Engineer: The target is ferrous iron transport protein A from Facklamia, and the site is a patch where helices meet strands. The binder is a nanobody.

Target sequence: MNTLTLNYLRKGESAKILHVYGHADQKKHLTNLGFVPGVYITIISTQEEEMIIKLKGSRLGVSKEFTKNVTIERININEKELVPLSQLMAGSQAKVARVDGEAQFRRRIMDMGITKNAIIDLVKLAPLGDPLEIRVRGYQLSIRKSEADSVQTVVISGGVRHA

Starting nanobody: QVQLQESGGGLVQAGGSLRLSCAASGTISSNNEEGWYRQAPGKEREFVAAISSGGTLYYADSVKGRFTISRDNAKNTVYLQMNSLKPEDTAVYYCAVKVFFGTSLSWLRYWGQGTQVTVSS

Backbone model:
């Protein structure tokens, strides 16, 4: 089951927020932070009284009680099925597992926002799969197939082209 | 809405001193607790010191008597004065602001990005 409350997620898991219950003042504050339905979060750590999450590049600690009032959709991850970003079908969504290559190359890719646990939407492909148009961290950019070959992903939705 | 930026970290010899600063931007509610935490490699993040909105000070036993937390409300800045530093104080130091809504069970905590403190023997 992929729909549950936030308190059940573990370190490293990602999810999409479905609904937030609570008092008006807390919900107003969360809305101003962008903690709203449709947004993706990643669990950085869980401790006895606090869960630390990553939201839009920021780290937010939330009380255990608060996490029981947030419904989420867990992102299904089959870790043994890593796929290069270049092999995804248009319309697919994936989570970055790692970026391969030399240090300078990896730094350039990470500077574009393509970092571990980032969520990428594959918007479209040019003929023969090069370049790729992707959306990451709220903006759209174009990357070469050779760059995308080095980005290992876990498919969230959609398909893979390598048959 | 609340953004925290630490500064003042660095390399220092044992017995030395450092002063960390945490500048907050944005509006902080009147019901808050501002504090410092640290995380050494391979260890869990641990509490260091905090100051409540009412002015009450809290310290971890390991730093009591050596560290002093203070706040400058005019500058919206919290300080951690660290004296008599030891190699075991080496860690990334994080400032944090906990904001309470309604009951004490319902809260959020904003975290800074961290500043490295390294104490050489």
């Amino acid at each position: 089951m992929n729909t549950l409350t936030l308190n059940y997620l573990r370190k490293g898991e990602s999810a999409k927020i479905l609904h937030v219950y609570g008092h008006a003042d807390q919900k107003k504050h969360l809305t101003n932070l962008g903690f709203v339905p449709g947004v993706y979060i990643t669990i950085i750590s869980t401790q006895e009284e606090e869960m630390i999450i990553k939201l839009k590049g920021s780290r937010l600690g939330v009380s255990k009680e608060f996490t029981k009032n947030v419904t989420i959709e867990r992102i299904n991850i089959n870790e043994k099925e890593l796929v290069p970003l270049s092999q995804l079908m248009a319309g697919s969504q994936a989570k970055v597992a790692r970026v391969d290559g030399e240090a300078q190359f990896r730094r350039r890719i990470m500077d574009m926002g393509i970092t571990k646990n980032a969520i990428i939407d594959l918007v479209k492909l040019a003929p023969l799969g090069d370049p790729l148009e992707i959306r990451v961290r709220g903006y759209q950019l174009s990357i070469r197939k050779s760059e995308a070959d080095s980005v290992q992903t876990v498919v969230i939705s959609g398909g893979v082209r390598h048959a | 809405q609340v953004q925290l930026q630490e500064s003042g970290g660095g390399l220092v010899q044992a017995g030395g001193s450092l002063r960390l600063s945490c500048a907050a931007s944005g509006t902080i509610s009147s019901n808050n607790e501002e504090g410092w935490y640290r995380q050494a490699p391979g260890k869990e993040r641990e509490f260091v010191a905090a100051i409540s909105s009412g002015g009450t000070l809290y310290y971890a036993d390991s730093v009591k008597g050596r560290f002093t937390i203070s706040r400058d409300n005019a500058k919206n800045t919290v300080y951690l004065q660290m004296n008599s530093l030891k190699p075991e104080d080496t860690a990334v130091y994080y400032c944090a602001v906990k904001v309470f809504f309604g009951t004490s069970l319902s809260w959020l905590r904003y975290w800074g990005q961290g500043t490295q403190v390294t104490v050489s023997s």

Analyst: Binding changes and structures alike are computed predictions, not lab measurements. Numbering runs sequentially along each chain rather than by an antibody scheme. The binder's CDR3 loop pairs with the target strand at G61 and S63, with acidic E50 on one side and helical Q26, H29 and L33 on the other.

Engineer: What does S106N in CDR3 do?

Analyst: It ranks better and becomes the current lead. Serine and asparagine both hydrogen-bond to target Q26, so the contacts don't explain the gain.

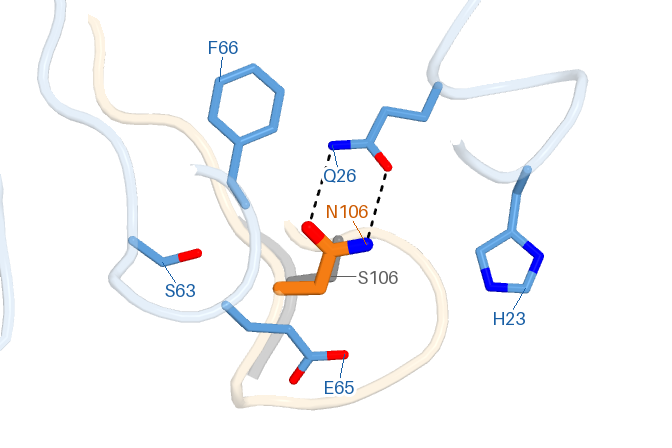
S106N with target Q26, E65 and F66, showing the old side chain in gray, the new in orange and target residues in blue. Here and below, any dashes link polar atoms that lie close in one sampled model; some don't hold up in repeat predictions, and the text doesn't count them.

Engineer: And L105Q with Y110F, both in CDR3?

Analyst: Predicted binding is about the same, so the current lead stays. Glutamine keeps leucine's backbone hydrogen bond to target S63 and its contact with E65. Phenylalanine loses tyrosine's hydrogen bond and packing with target H29 but still meets L33 and L60. The hydroxyl may be dispensable, though the two edits could offset each other.

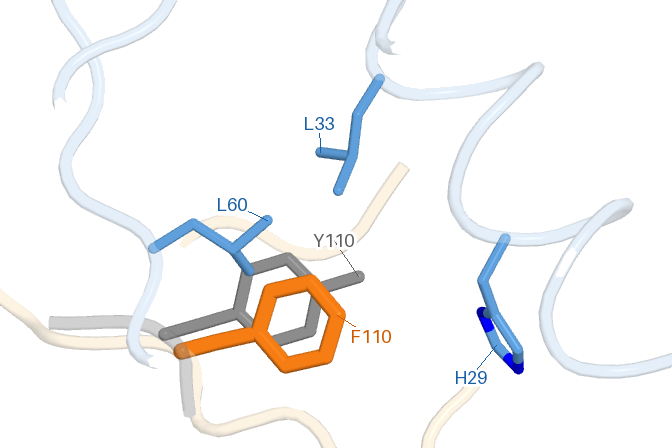
Y110F beside target H29, L33 and L60.

Engineer: What about F101N, in the same loop?

Analyst: It ranks far worse. Phenylalanine rests against target Q26 and H29, and a small polar amide may be unable to replace that packing. The variant has no reliable pose to check this against.

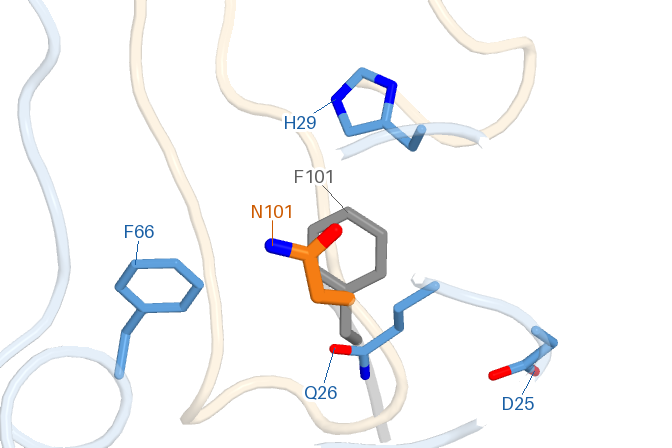
F101N near target Q26, H29 and F66.

Engineer: How does R109D in CDR3 fare?

Analyst: It comes out far behind in the prediction. Arginine forms a salt bridge with target E50 and pairs its backbone with G61. The variant cannot be placed with confidence, but aspartate would plausibly turn that attraction to E50 into repulsion.

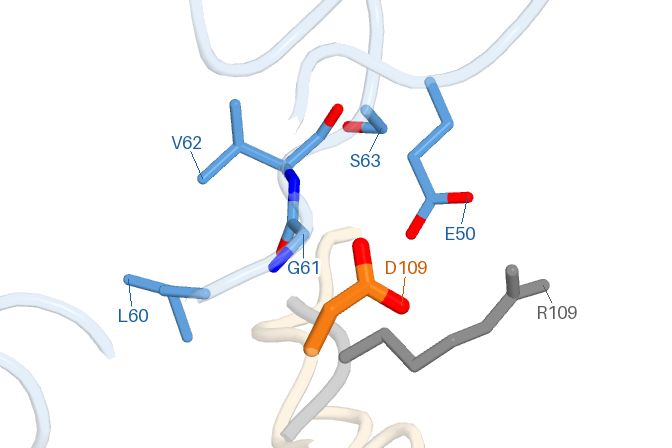
R109D laid onto the earlier design's pose, with target E50 and G61.

Engineer: Suppose W107L and R109W come together.

Analyst: Predicted binding is greatly reduced. In the current lead, CDR3's W107 lies against target E49, E50, V62 and S63. The pair shrinks that side chain and removes the charge at 109. Either could matter, and the new pose is too uncertain to interpret.

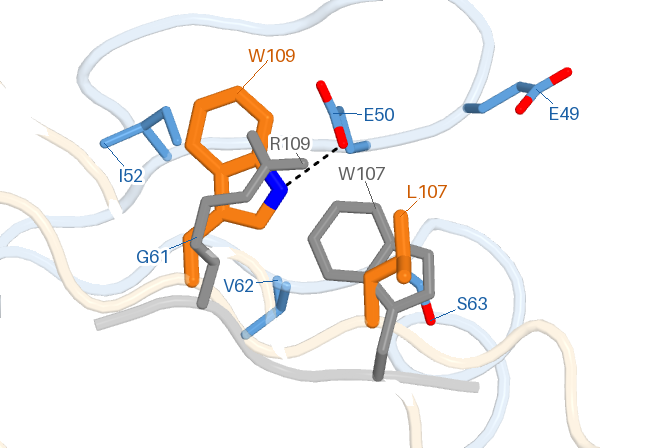
W107L and R109W with target E49, E50, G61 and S63.

Engineer: What happens with F101L?

Analyst: It scores above the current lead and is carried forward. Leucine keeps the packing on target Q26, trades H29 for F66 and adds a backbone hydrogen bond to Q26. Binder N106 meanwhile gives up its bond to target Q26 and touches E65. A smaller side chain that is still hydrophobic may fit better between these helices.

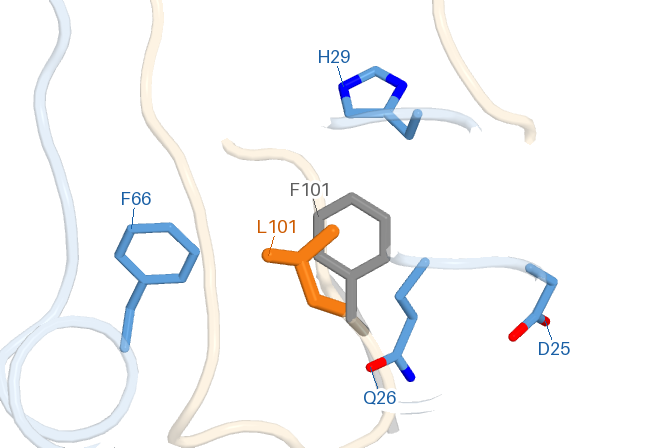
F101L among target Q26, H29 and F66.

Engineer: And W107Y?

Analyst: It is predicted to bind more weakly. Tyrosine preserves the backbone bonds to target S63 and adds a hydrogen bond to E50, but loses E49 and V62. Binder framework residues Q1 and W111 also lose packing. The new bond apparently cannot make up for tryptophan's broader surface.

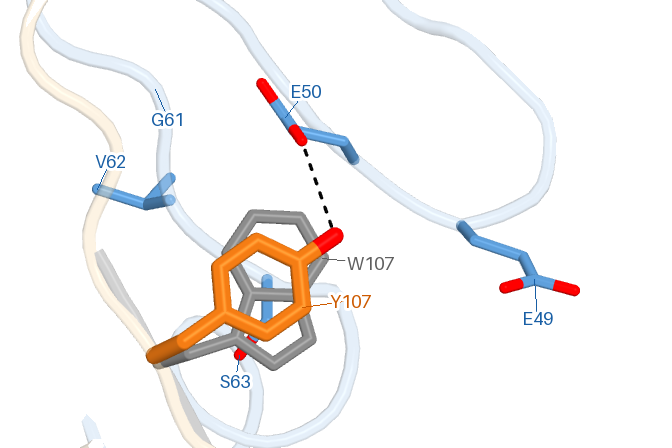
W107Y beside target E49, E50, V62 and S63.

Engineer: Where does R109T land?

Analyst: Below the current lead. Threonine retains the backbone pairing with target G61, but a hydrogen bond replaces the salt bridge and packing with E50. Although binder N106 and W107 gain hydrogen bonds, arginine's charge and reach seem to be worth more.

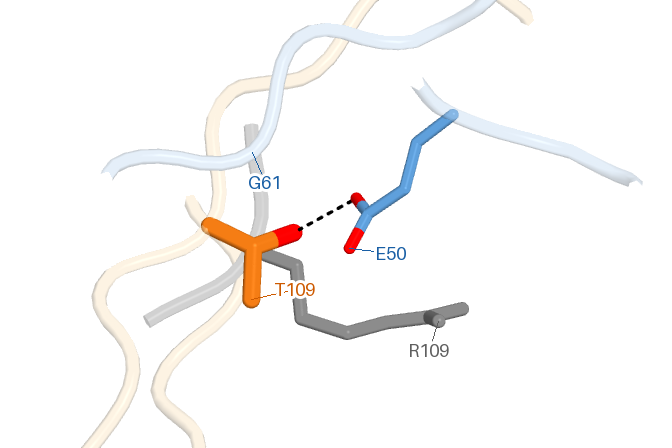
R109T with target E50 and G61.

Engineer: What does L105R do?

Analyst: Predicted binding is essentially unchanged, and leucine stays. Both residues make a backbone hydrogen bond to target S63 and lean on E65. No salt bridge appears, so placing a positive charge near an acid does not guarantee a gain.

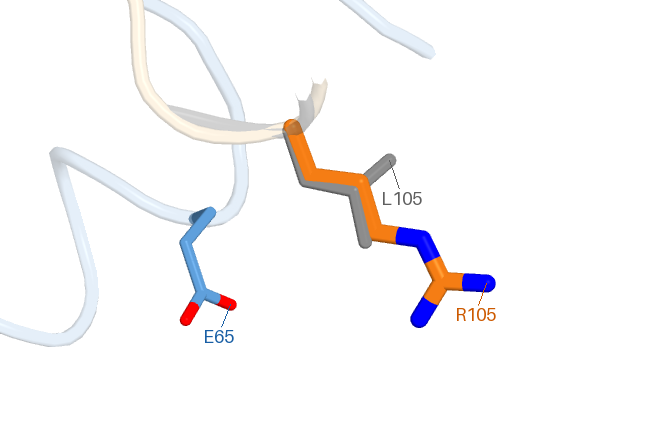
L105R next to target E65.

Engineer: How about W107F?

Analyst: It ranks worse. Phenylalanine keeps target E49, E50 and the backbone bonds to S63, but loses V62. A few contacts appear elsewhere, while binder Q1 and W111 again lose packing. Both single-ring replacements miss V62, which suggests that tryptophan's size matters.

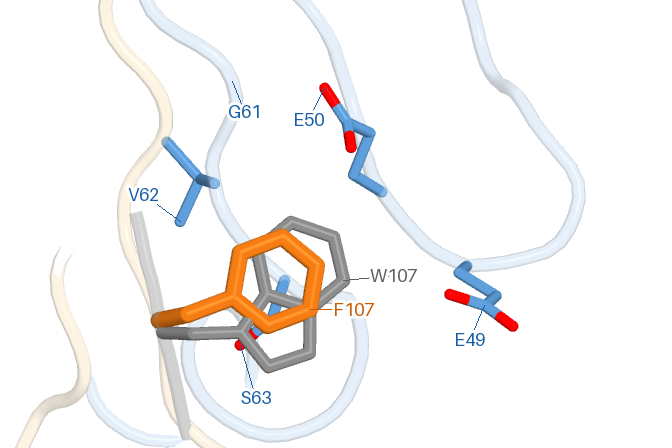
W107F against target E49, E50, V62 and S63.

Engineer: What about S30L in CDR1 with L108I in CDR3?

Analyst: The pair comes out ahead in the prediction, and both edits join the current lead. Binder S30 has no consistent contact, whereas leucine reaches target D25 and H29. At 108, isoleucine keeps target L60 and F66 but drops V62, and binder Y110 gains packing on H29. Wider coverage of the helix may help, though neither edit is tested alone.

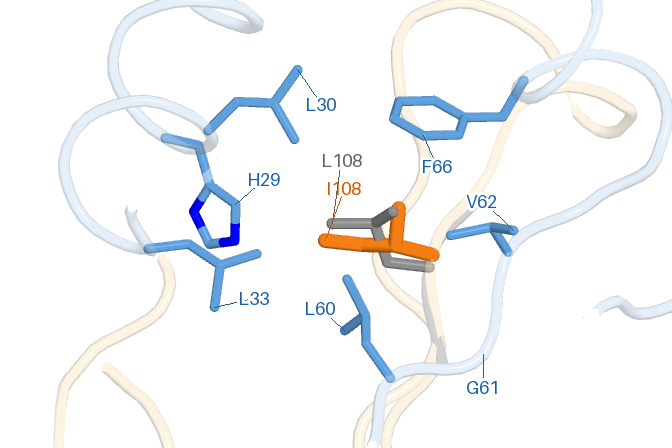
L108I among target L60, V62 and F66.

Engineer: And V99L in CDR3?

Analyst: Predicted binding is reduced. Valine only grazes target H29. Leucine packs against it, but binder Y110 loses its own packing there, so the two may compete for room.

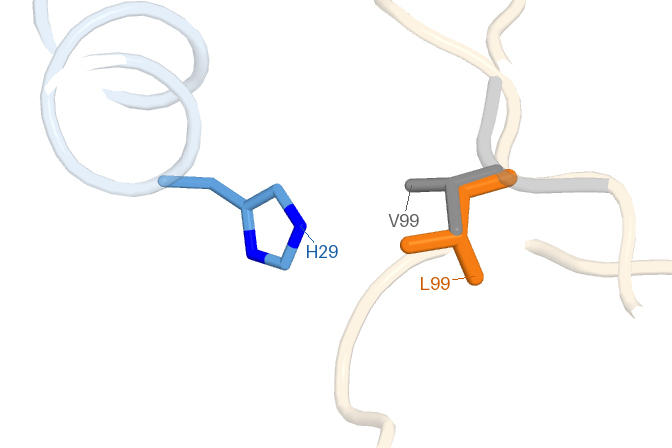
V99L beside target H29.

Engineer: How does L101N with W107I compare?

Analyst: It scores far below the current lead, with no trustworthy pose. The edits replace the leucine against target Q26 and F66 and the tryptophan over E50, V62 and S63. Earlier variants make both suspect, but their shares cannot be separated.

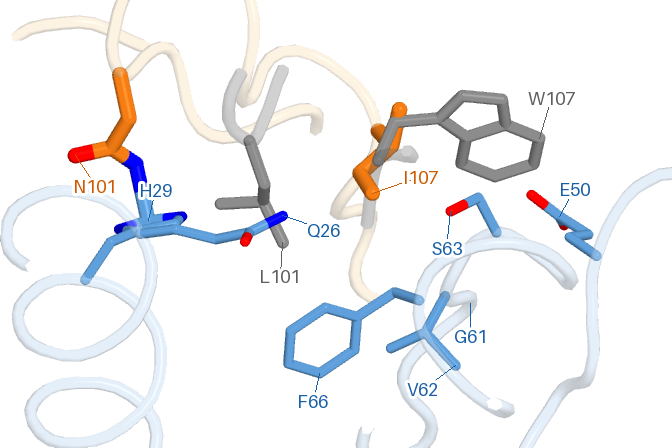
L101N and W107I with target Q26, E50, V62 and F66.

Engineer: What happens with I108T?

Analyst: It comes out behind in the prediction. Threonine keeps target F66 and hydrogen-bonds to H29, but loses L60, while binder Q1 and W111 lose their bonds to target S58 and E50. This largely hydrophobic patch probably suits a nonpolar side chain better.

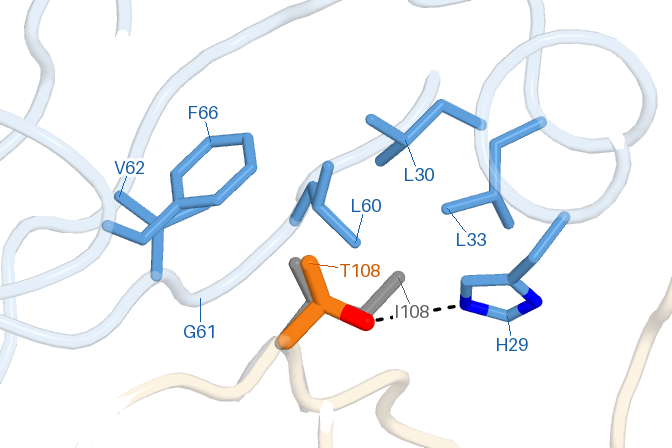
I108T near target H29, L60 and F66.

Engineer: And L101N together with I108F?

Analyst: That variant ranks far worse. Asparagine still touches target Q26 but loses the backbone bond and the F66 contact. Phenylalanine keeps target L60 and exchanges F66 for H29 and V62, while binder L30 comes off H29. Every variant with N101 falls far behind, so this says little about phenylalanine alone.

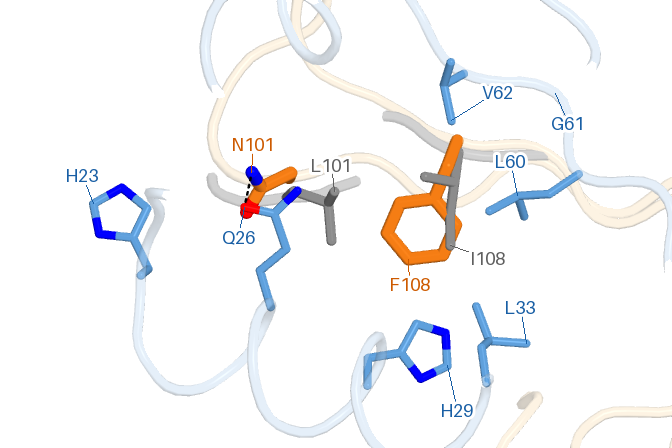
L101N and I108F with target Q26, H29, L60 and V62.

Engineer: What do the binder edits L30Y and L105T do?

Analyst: Together they are predicted to bind more weakly. Tyrosine keeps target H29 but loses D25, and binder Y110 stops packing on H29. Threonine keeps the backbone bond to target S63 and gains a hydrogen bond to E65, as do binder T103 and N106. Lost helix packing may outweigh those bonds, but neither edit is isolated.

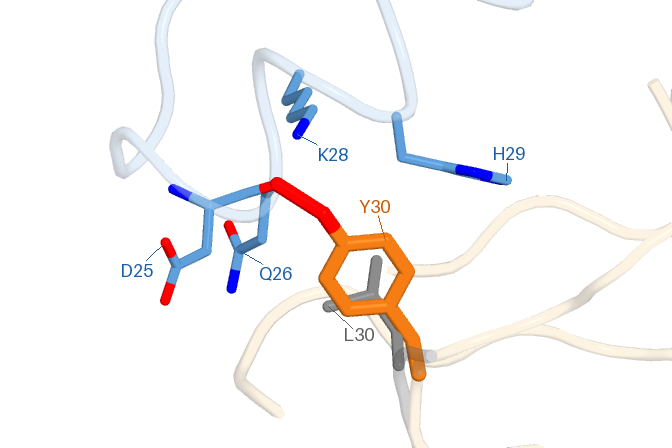
Binder L30Y beside target D25, K28 and H29.

Engineer: Which design is best overall?

Analyst: The one carrying S30L, F101L, S106N and L108I. It ranks far better than the start, and its interface is predicted with confidence.

Final nanobody: QVQLQESGGGLVQAGGSLRLSCAASGTISLNNEEGWYRQAPGKEREFVAAISSGGTLYYADSVKGRFTISRDNAKNTVYLQMNSLKPEDTAVYYCAVKVFLGTSLNWIRYWGQGTQVTVSS

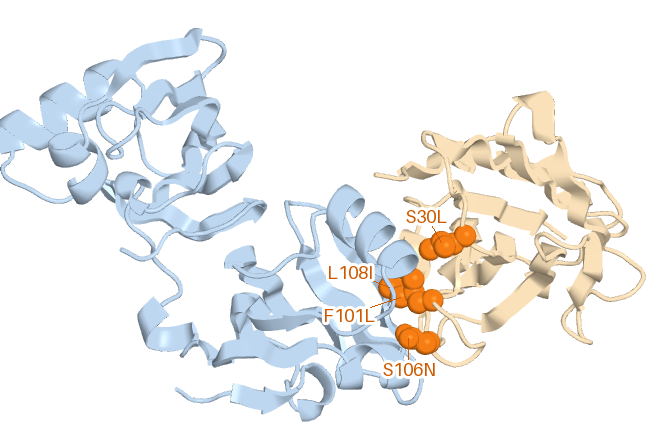
The whole final complex, with the target pale blue, the binder pale orange and side chains that differ from the start as orange spheres.

Engineer: So what does this target want from a binder?

Analyst: The predictions favor a CDR3 whose backbone pairs with target G61 and S63. Along it, they prefer tryptophan at 107 to span target E50 and V62, an aliphatic residue at 108 against L60 and F66, and arginine at 109 for the salt bridge to E50.

On the helical side, they favor leucine at binder 101 against target Q26 and F66. Leucine at binder 30, over target D25 and H29, is supported in combination with I108. An aromatic ring at binder 110 covers target L33 and L60, and framework Q1 and W111 add contacts. Asparagine is preferred to serine at 106 for no clear reason, while 105, which bonds through its backbone, accepts several long side chains.

The predictions argue against asparagine at 101, smaller residues at 107, threonine at 108, loss or reversal of the charge at 109, and leucine at 99. Here, new hydrogen bonds repeatedly fail to compensate for lost packing or a lost salt bridge.